# Designing an antibody Fv against the thioesterase EntH

The target is the proofreading thioesterase EntH of Escherichia coli O6:H1: MIWKRHLTLDELNATSDNTMVAHLGIVYTRLGDDVLEAEMPVDTRTHQPFGLLHGGASAALAETLGSMAGFMMTRDGQCVVGTELNATHHRPVSEGKVRGVCQPLHLGRQNQSWEIVVFDEQGRRCCTCRLGTAVLG

The starting antibody Fv is: VH: QVQLQESGPGLVKPSETLSLTCTVSGGLDRFSSWSWVRQPPGKGLEWIGYIYHSGRAYYNPSLKSRLTISVDMSKSQFSLTLSSATAADTAVYYCARRSFMSDESGLAYWGQGTLVTVSS VL: DIVMTQSPLSLPVTPGEPASISCRSSQSLSDEVFQGRVAWYLQKPGQSPQLLIYLASKRASGVPDRFSGSGSGTDFTLKISRVEAEDVGVYYCMQELQSPYTFGQGTRLEIK

The site spans the target's N-terminal loop, the helical stretch around Glu11 to Thr15, the adjoining Asp17, the Arg30 to Gly32 strand, and Phe71, Arg75 and Asp76. Numbering runs sequentially along each chain, not by an antibody scheme. All structures and outcomes here are computed, not measured. Each mutant is made from and compared with the incumbent, the best design so far.

## Around the target's N-terminal loop

What is the predicted binding consequence of heavy-chain R98H with light-chain R37L? A steep decline. Heavy-chain Arg98 forms a salt bridge with target Glu11, while light-chain Arg37 hydrogen-bonds to the target's His6 backbone and rests against Thr8. The mutant cannot be placed reliably, so its contacts are unknown, though losing the salt bridge is a plausible cause.

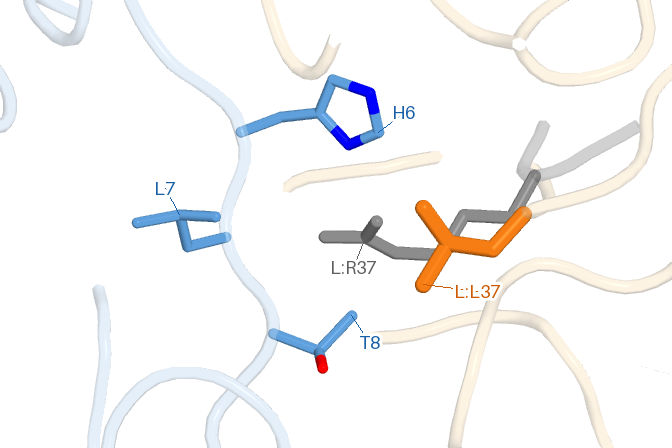
Light-chain R37L near target His6, Leu7 and Thr8, with the old side chain gray, the new one orange and target residues blue. Dashes in these pictures mark polar contacts in a single prediction; the text goes by what most predictions agree on, which may be fewer bonds.

Does the heavy-chain S102G/D103P mutant still hold the target as well? Yes, about as well, by prediction. Proline keeps Asp103's backbone hydrogen bond to target His6 but gives up its contacts with target Arg75 and Asp76. That also removes a like-charge pairing with Asp76, and heavy-chain Gly102 gains a backbone bond to that residue, so the changes may cancel.

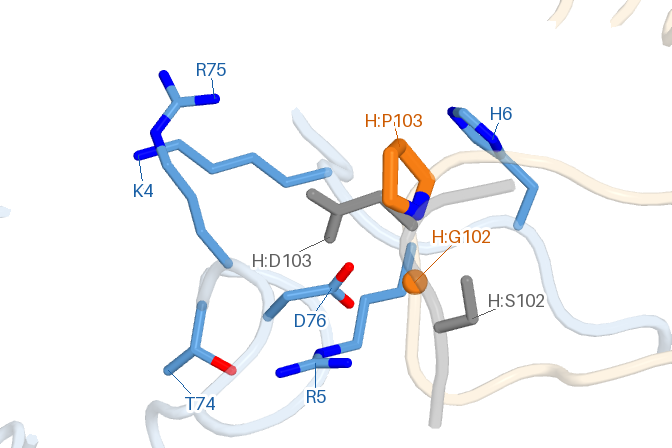
Heavy-chain S102G/D103P beside target His6, Arg75 and Asp76.

Does heavy-chain F31T with light-chain L55Q leave the target bound more firmly? No, far less firmly in the model. Heavy-chain Phe31 lies against target Thr15, which the smaller threonine no longer reliably reaches. Light-chain Gln55 still meets target His6, but heavy-chain Asp103 loses its bond there. Thinner packing may contribute, though neither edit is isolated.

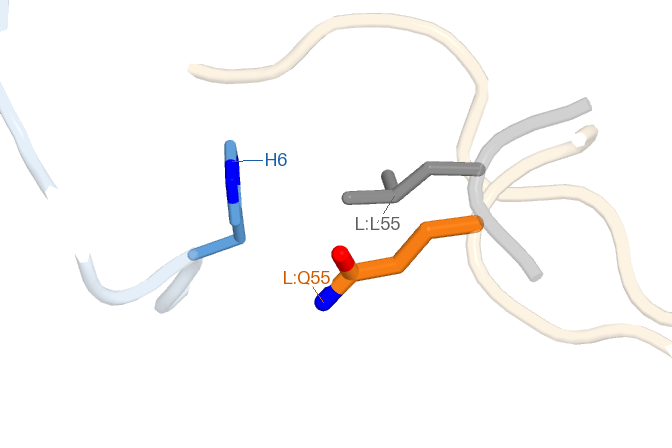
Light-chain L55Q beside target His6.

Does the light-chain R37W/E96H mutant retain less affinity? No, it is predicted to hold more, and it becomes the incumbent. Tryptophan trades Arg37's hydrogen bond for broad contact with target His6, Leu7 and Thr8, and heavy-chain Arg98 now bonds to the His6 backbone. Light-chain His96 only grazes target Thr8, but it removes an acid from a binder facing an acidic helix. Either edit could help.

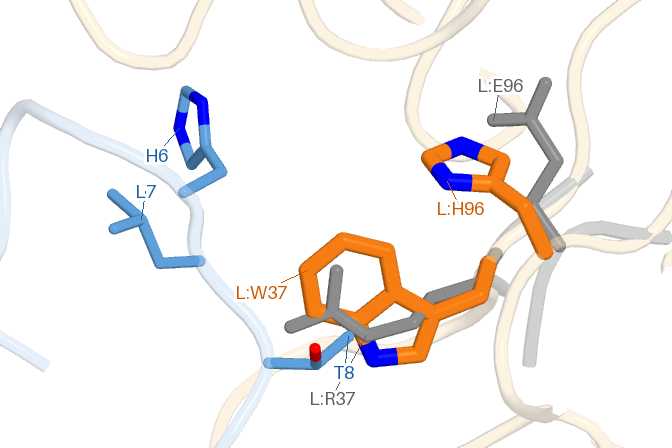
Light-chain R37W/E96H with target His6, Leu7 and Thr8.

Does heavy-chain R98N with light-chain Y54H push affinity up or down? Sharply down, as computed. Short, neutral asparagine loses both the salt bridge to target Glu11 and the bond to target His6. Light-chain Tyr54 had only a faint His6 contact to lose, so Arg98's reach and charge are the likelier explanation.

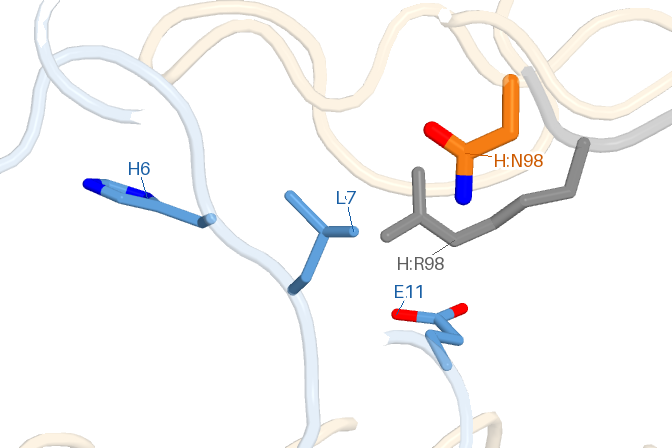
Heavy-chain R98N near target His6, Leu7 and Glu11.

## The Asp17 patch and the Arg75 loop

Would heavy-chain R56N with light-chain L55A/L97I lose grip? Yes, its modelled grip loosens. Heavy-chain Arg56 lies over target Ala14 and pairs with Asp17, whereas asparagine offers only a neutral hydrogen bond to Asp17. Heavy-chain Tyr50, Tyr52 and Tyr58 also lose their bonds to target Asp10. Light-chain Ala55 still contacts target His6, and Ile97 loses a marginal contact with target Thr8.

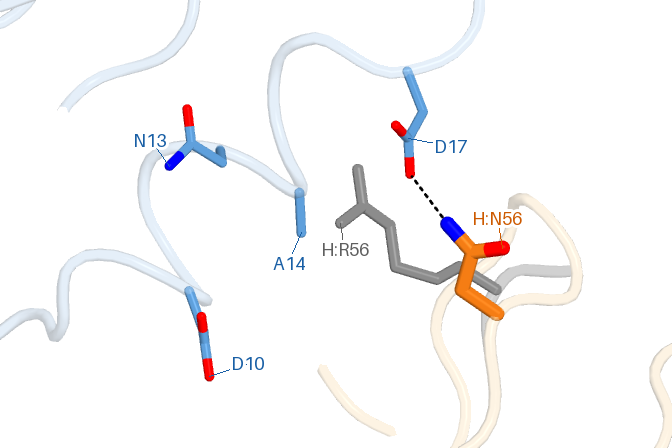
Heavy-chain R56N near target Asp10, Ala14 and Asp17.

How does heavy-chain F31M/D103E/S105A affect predicted binding? It brings an improvement, and all three edits carry forward. Flexible Met31 keeps target Thr15 and reaches Phe71. Glu103, one carbon longer than aspartate, adds a salt bridge with target Arg75 and a bond to the Asp76 backbone, although it remains near that acid's charge. Ala105, like serine, just brushes target His6. The first two edits seem the likelier contributors.

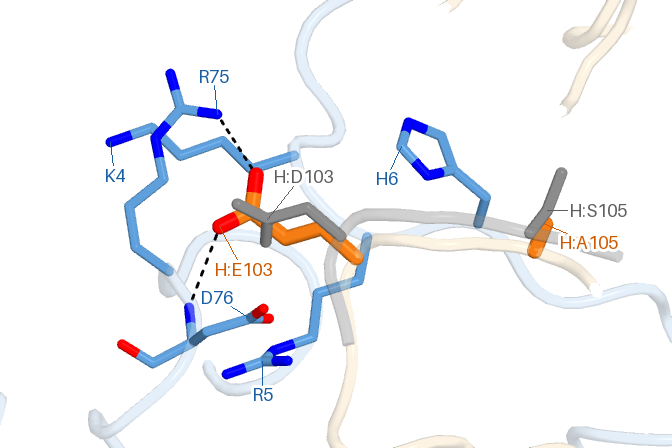
Heavy-chain D103E/S105A near target His6, Arg75 and Asp76.

Does the heavy-chain S102G/E103P mutant hold on as well as this incumbent? No, it is expected to hold less well. Proline keeps only the backbone bond to target His6, and Gly102 gains no bond to target Asp76 this time. The same pair of residues was neutral earlier, but it now displaces a salt bridge with target Arg75, which probably accounts for the difference.

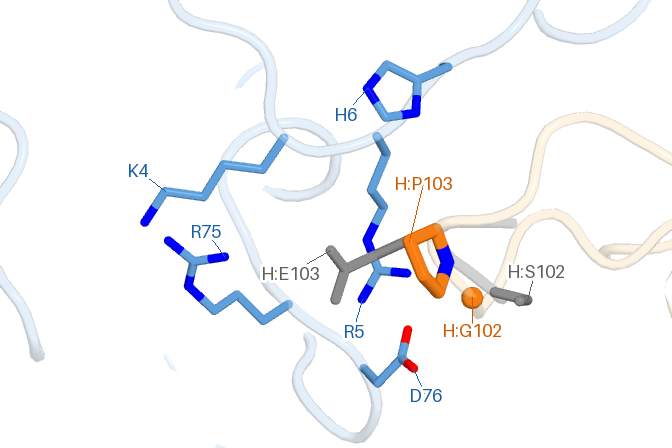
Heavy-chain S102G/E103P beside target His6, Arg75 and Asp76.

## The Arg30 strand and the helix face

Does heavy-chain R56M with light-chain E32Y bind the target more firmly? No, much less firmly, the prediction says. Uncharged methionine scarcely meets target Asp17. Tyrosine gives up light-chain Glu32's salt bridge with target Arg30 and its contact with Gly32, only skimming Asp33. Charge pairs vanish on both chains, so their costs cannot be separated.

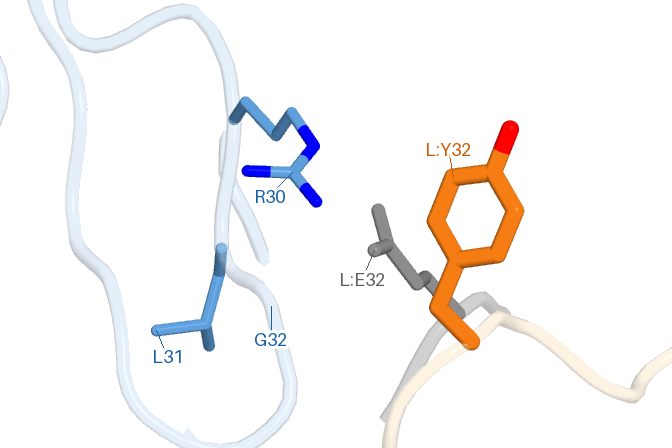
Light-chain E32Y beside target Arg30, Leu31 and Gly32.

Does the heavy-chain Y58A/F100L mutant retain less affinity? No, its computed affinity rises, making it the incumbent. Tyr58 has no stable target contact by now, and neither does alanine. Leucine keeps Phe100's contacts with target Leu7 and Glu11 but lets go of Thr15, while heavy-chain His53 settles against target Asn18. Smaller side chains may let the loops seat better, but the contacts do not clearly explain the gain.

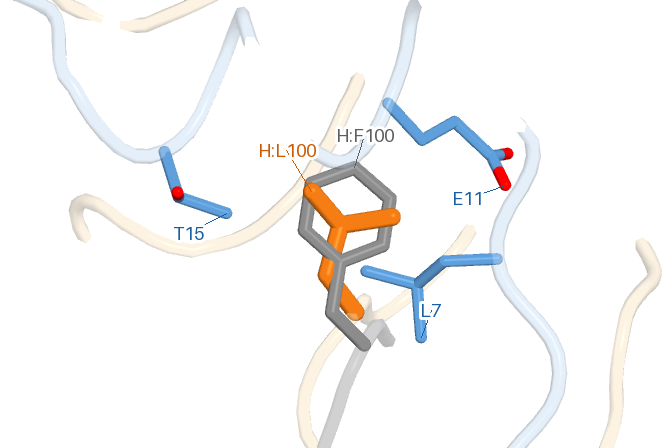
Heavy-chain F100L near target Leu7, Glu11 and Thr15.

Does heavy-chain Y52V/R56N with light-chain Y54N move affinity up or down? Far down, by prediction. Heavy-chain Tyr52 and Arg56 both cover target Ala14, and Arg56 also pairs with target Asp17, while light-chain Tyr54 is peripheral. No dependable complex emerges, but shortening both heavy-chain residues plausibly leaves the helix unsupported.

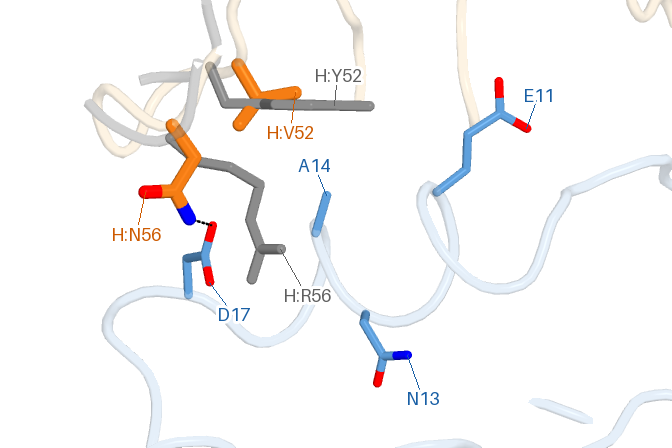
Heavy-chain Y52V/R56N near target Ala14 and Asp17.

Would heavy-chain S54N with light-chain E32D lose grip? Yes, its predicted grip weakens. The bulkier asparagine loses Ser54's hydrogen bond to target Asp17. Aspartate keeps Glu32's charge but loses the salt bridge with target Arg30, suggesting that length matters as well as charge. Either loss could be responsible.

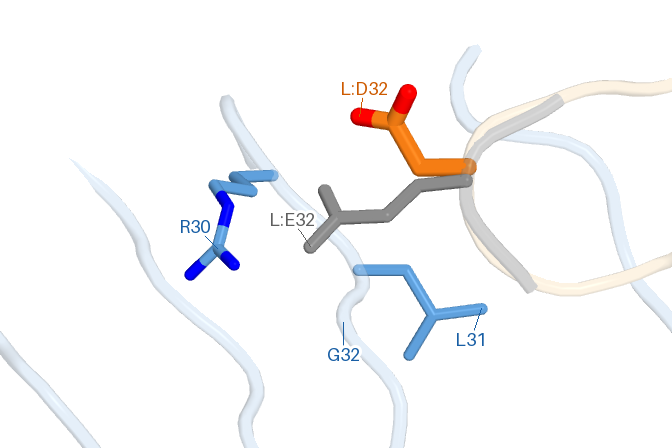
Light-chain E32D beside target Arg30, Leu31 and Gly32.

## Across the rim of the site

What is the modelled effect of heavy-chain S102N with light-chain F34L? Essentially none. Heavy-chain Asn102, like serine, is only loosely near target Arg5 and Asp76. Light-chain Leu34 keeps Phe34's contact with target His6 but loses Met1. Heavy-chain Glu103 and light-chain Lys58 also drop His6 contacts, while heavy-chain Arg30 gains a bond to the target's Asp17 backbone, perhaps compensating.

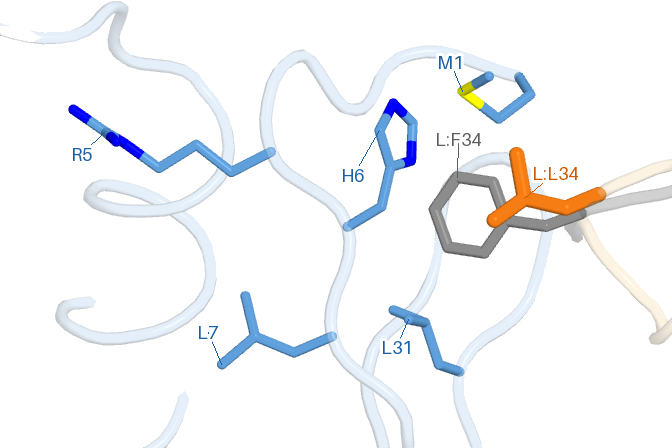
Light-chain F34L near target Met1, His6 and Leu31.

Does heavy-chain R56S with light-chain E32W still hold on as well? No, it is predicted to hold far less well. Serine loses target Ala14 and hardly reaches Asp17. Tryptophan spreads over target Arg30, Gly32 and Asp33 but cannot form a salt bridge. Added surface apparently does not make up for the lost charge pairs.

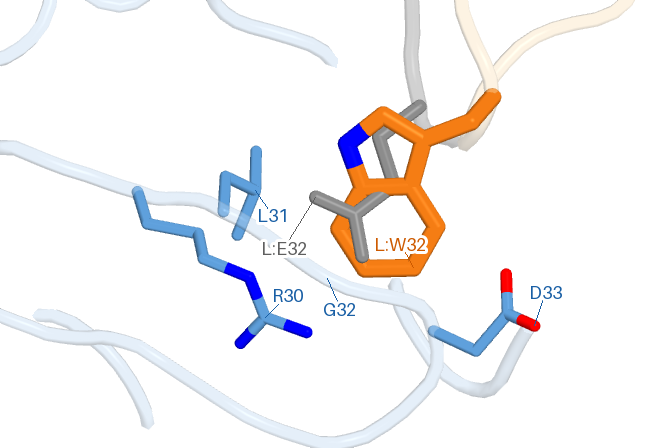
Light-chain E32W with target Arg30, Gly32 and Asp33.

Does heavy-chain R56L/L100T leave the target bound more firmly? No, far less firmly, as computed, and the mutant's position is uncertain. Leucine cannot replace Arg56's charge opposite target Asp17, and threonine offers less nonpolar surface than Leu100 to target Leu7. Both explanations rest on chemistry alone.

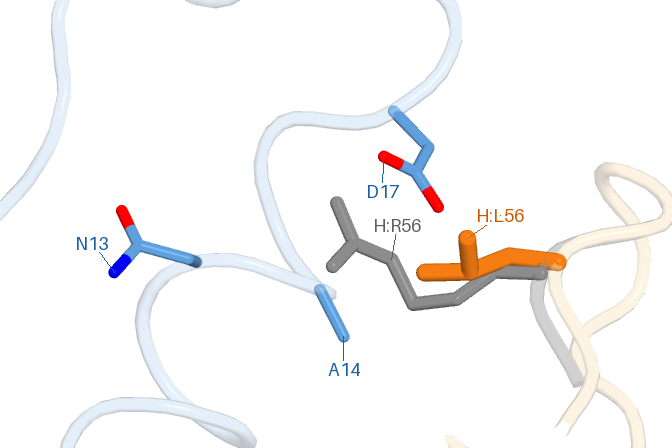
Heavy-chain R56L, overlaid on the incumbent's pose, near target Asn13, Ala14 and Asp17.

Does heavy-chain M31H with light-chain K58H retain less affinity? No, it retains about the same in the model. Heavy-chain His31 meets target Thr15 as methionine does, so a ring of this size seems to suffice. Light-chain His58 has less contact with target His6 than lysine, while light-chain His96 gains a hydrogen bond to target Glu11.

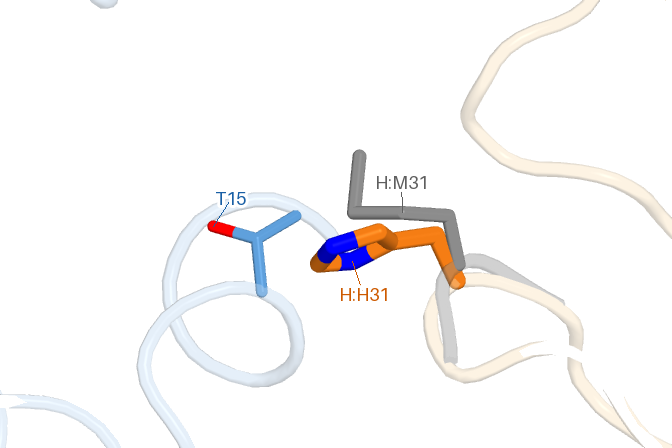
Heavy-chain M31H beside target Thr15.

Does heavy-chain R56N/E103P with light-chain V33I push affinity up or down? Steeply down, by prediction. Light-chain Ile33 preserves valine's contacts with target Met1, Leu31 and Gly32. Heavy-chain Asn56 reduces the salt bridge with target Asp17 to a hydrogen bond, and Pro103 loses the Arg75 bridge and the bonds to target His6 and Asp76. The heavy-chain edits are the likelier cause.

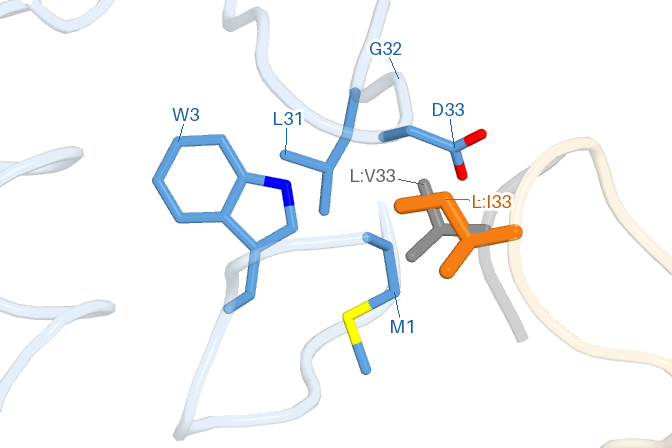
Light-chain V33I near target Met1, Leu31 and Gly32.

## What EntH wants from a binder

The best design carries heavy-chain F31M/Y58A/F100L/D103E/S105A and light-chain R37W/E96H. Its interface is modelled with confidence, and it is predicted to bind far better than the start.

Its sequence is: VH: QVQLQESGPGLVKPSETLSLTCTVSGGLDRMSSWSWVRQPPGKGLEWIGYIYHSGRAAYNPSLKSRLTISVDMSKSQFSLTLSSATAADTAVYYCARRSLMSEEAGLAYWGQGTLVTVSS VL: DIVMTQSPLSLPVTPGEPASISCRSSQSLSDEVFQGWVAWYLQKPGQSPQLLIYLASKRASGVPDRFSGSGSGTDFTLKISRVEAEDVGVYYCMQHLQSPYTFGQGTRLEIK

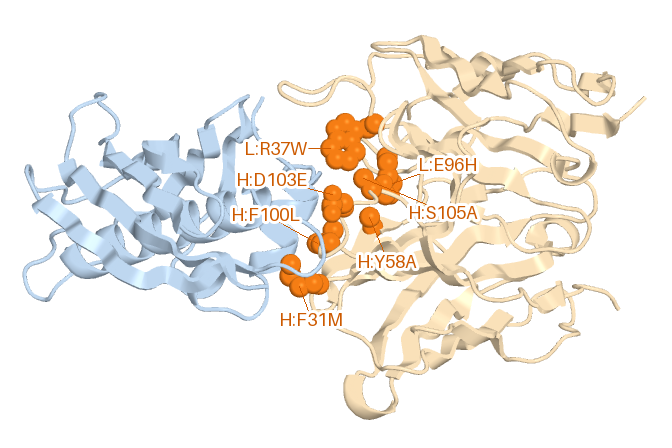
The final complex, with the target pale blue, the binder pale orange and side chains that differ from the start as orange spheres.

The predictions favor long, charged side chains opposite the target's charges: heavy-chain Arg56 for Asp17, Arg98 for Glu11 and Glu103 for Arg75, and light-chain Glu32 for Arg30. Every mutant replacing Arg56, Arg98 or Glu32 fares worse, though always with other edits alongside.

Between these pairs, they favor close packing: light-chain Trp37 along target His6 to Thr8, heavy-chain Leu100 against target Leu7, and heavy-chain Tyr52 over target Ala14. Heavy-chain position 31 needs enough reach for target Thr15, as methionine and histidine have, and small, polar heavy-chain Ser54 suits target Asp17. Heavy-chain positions 58 and 102 and light-chain positions 34 and 58 appear more forgiving.

The predictions argue against shortening or neutralizing the salt-bridge partners, exchanging them for hydrophobic bulk, or putting proline at heavy-chain 103 in place of a glutamate that reaches target Arg75.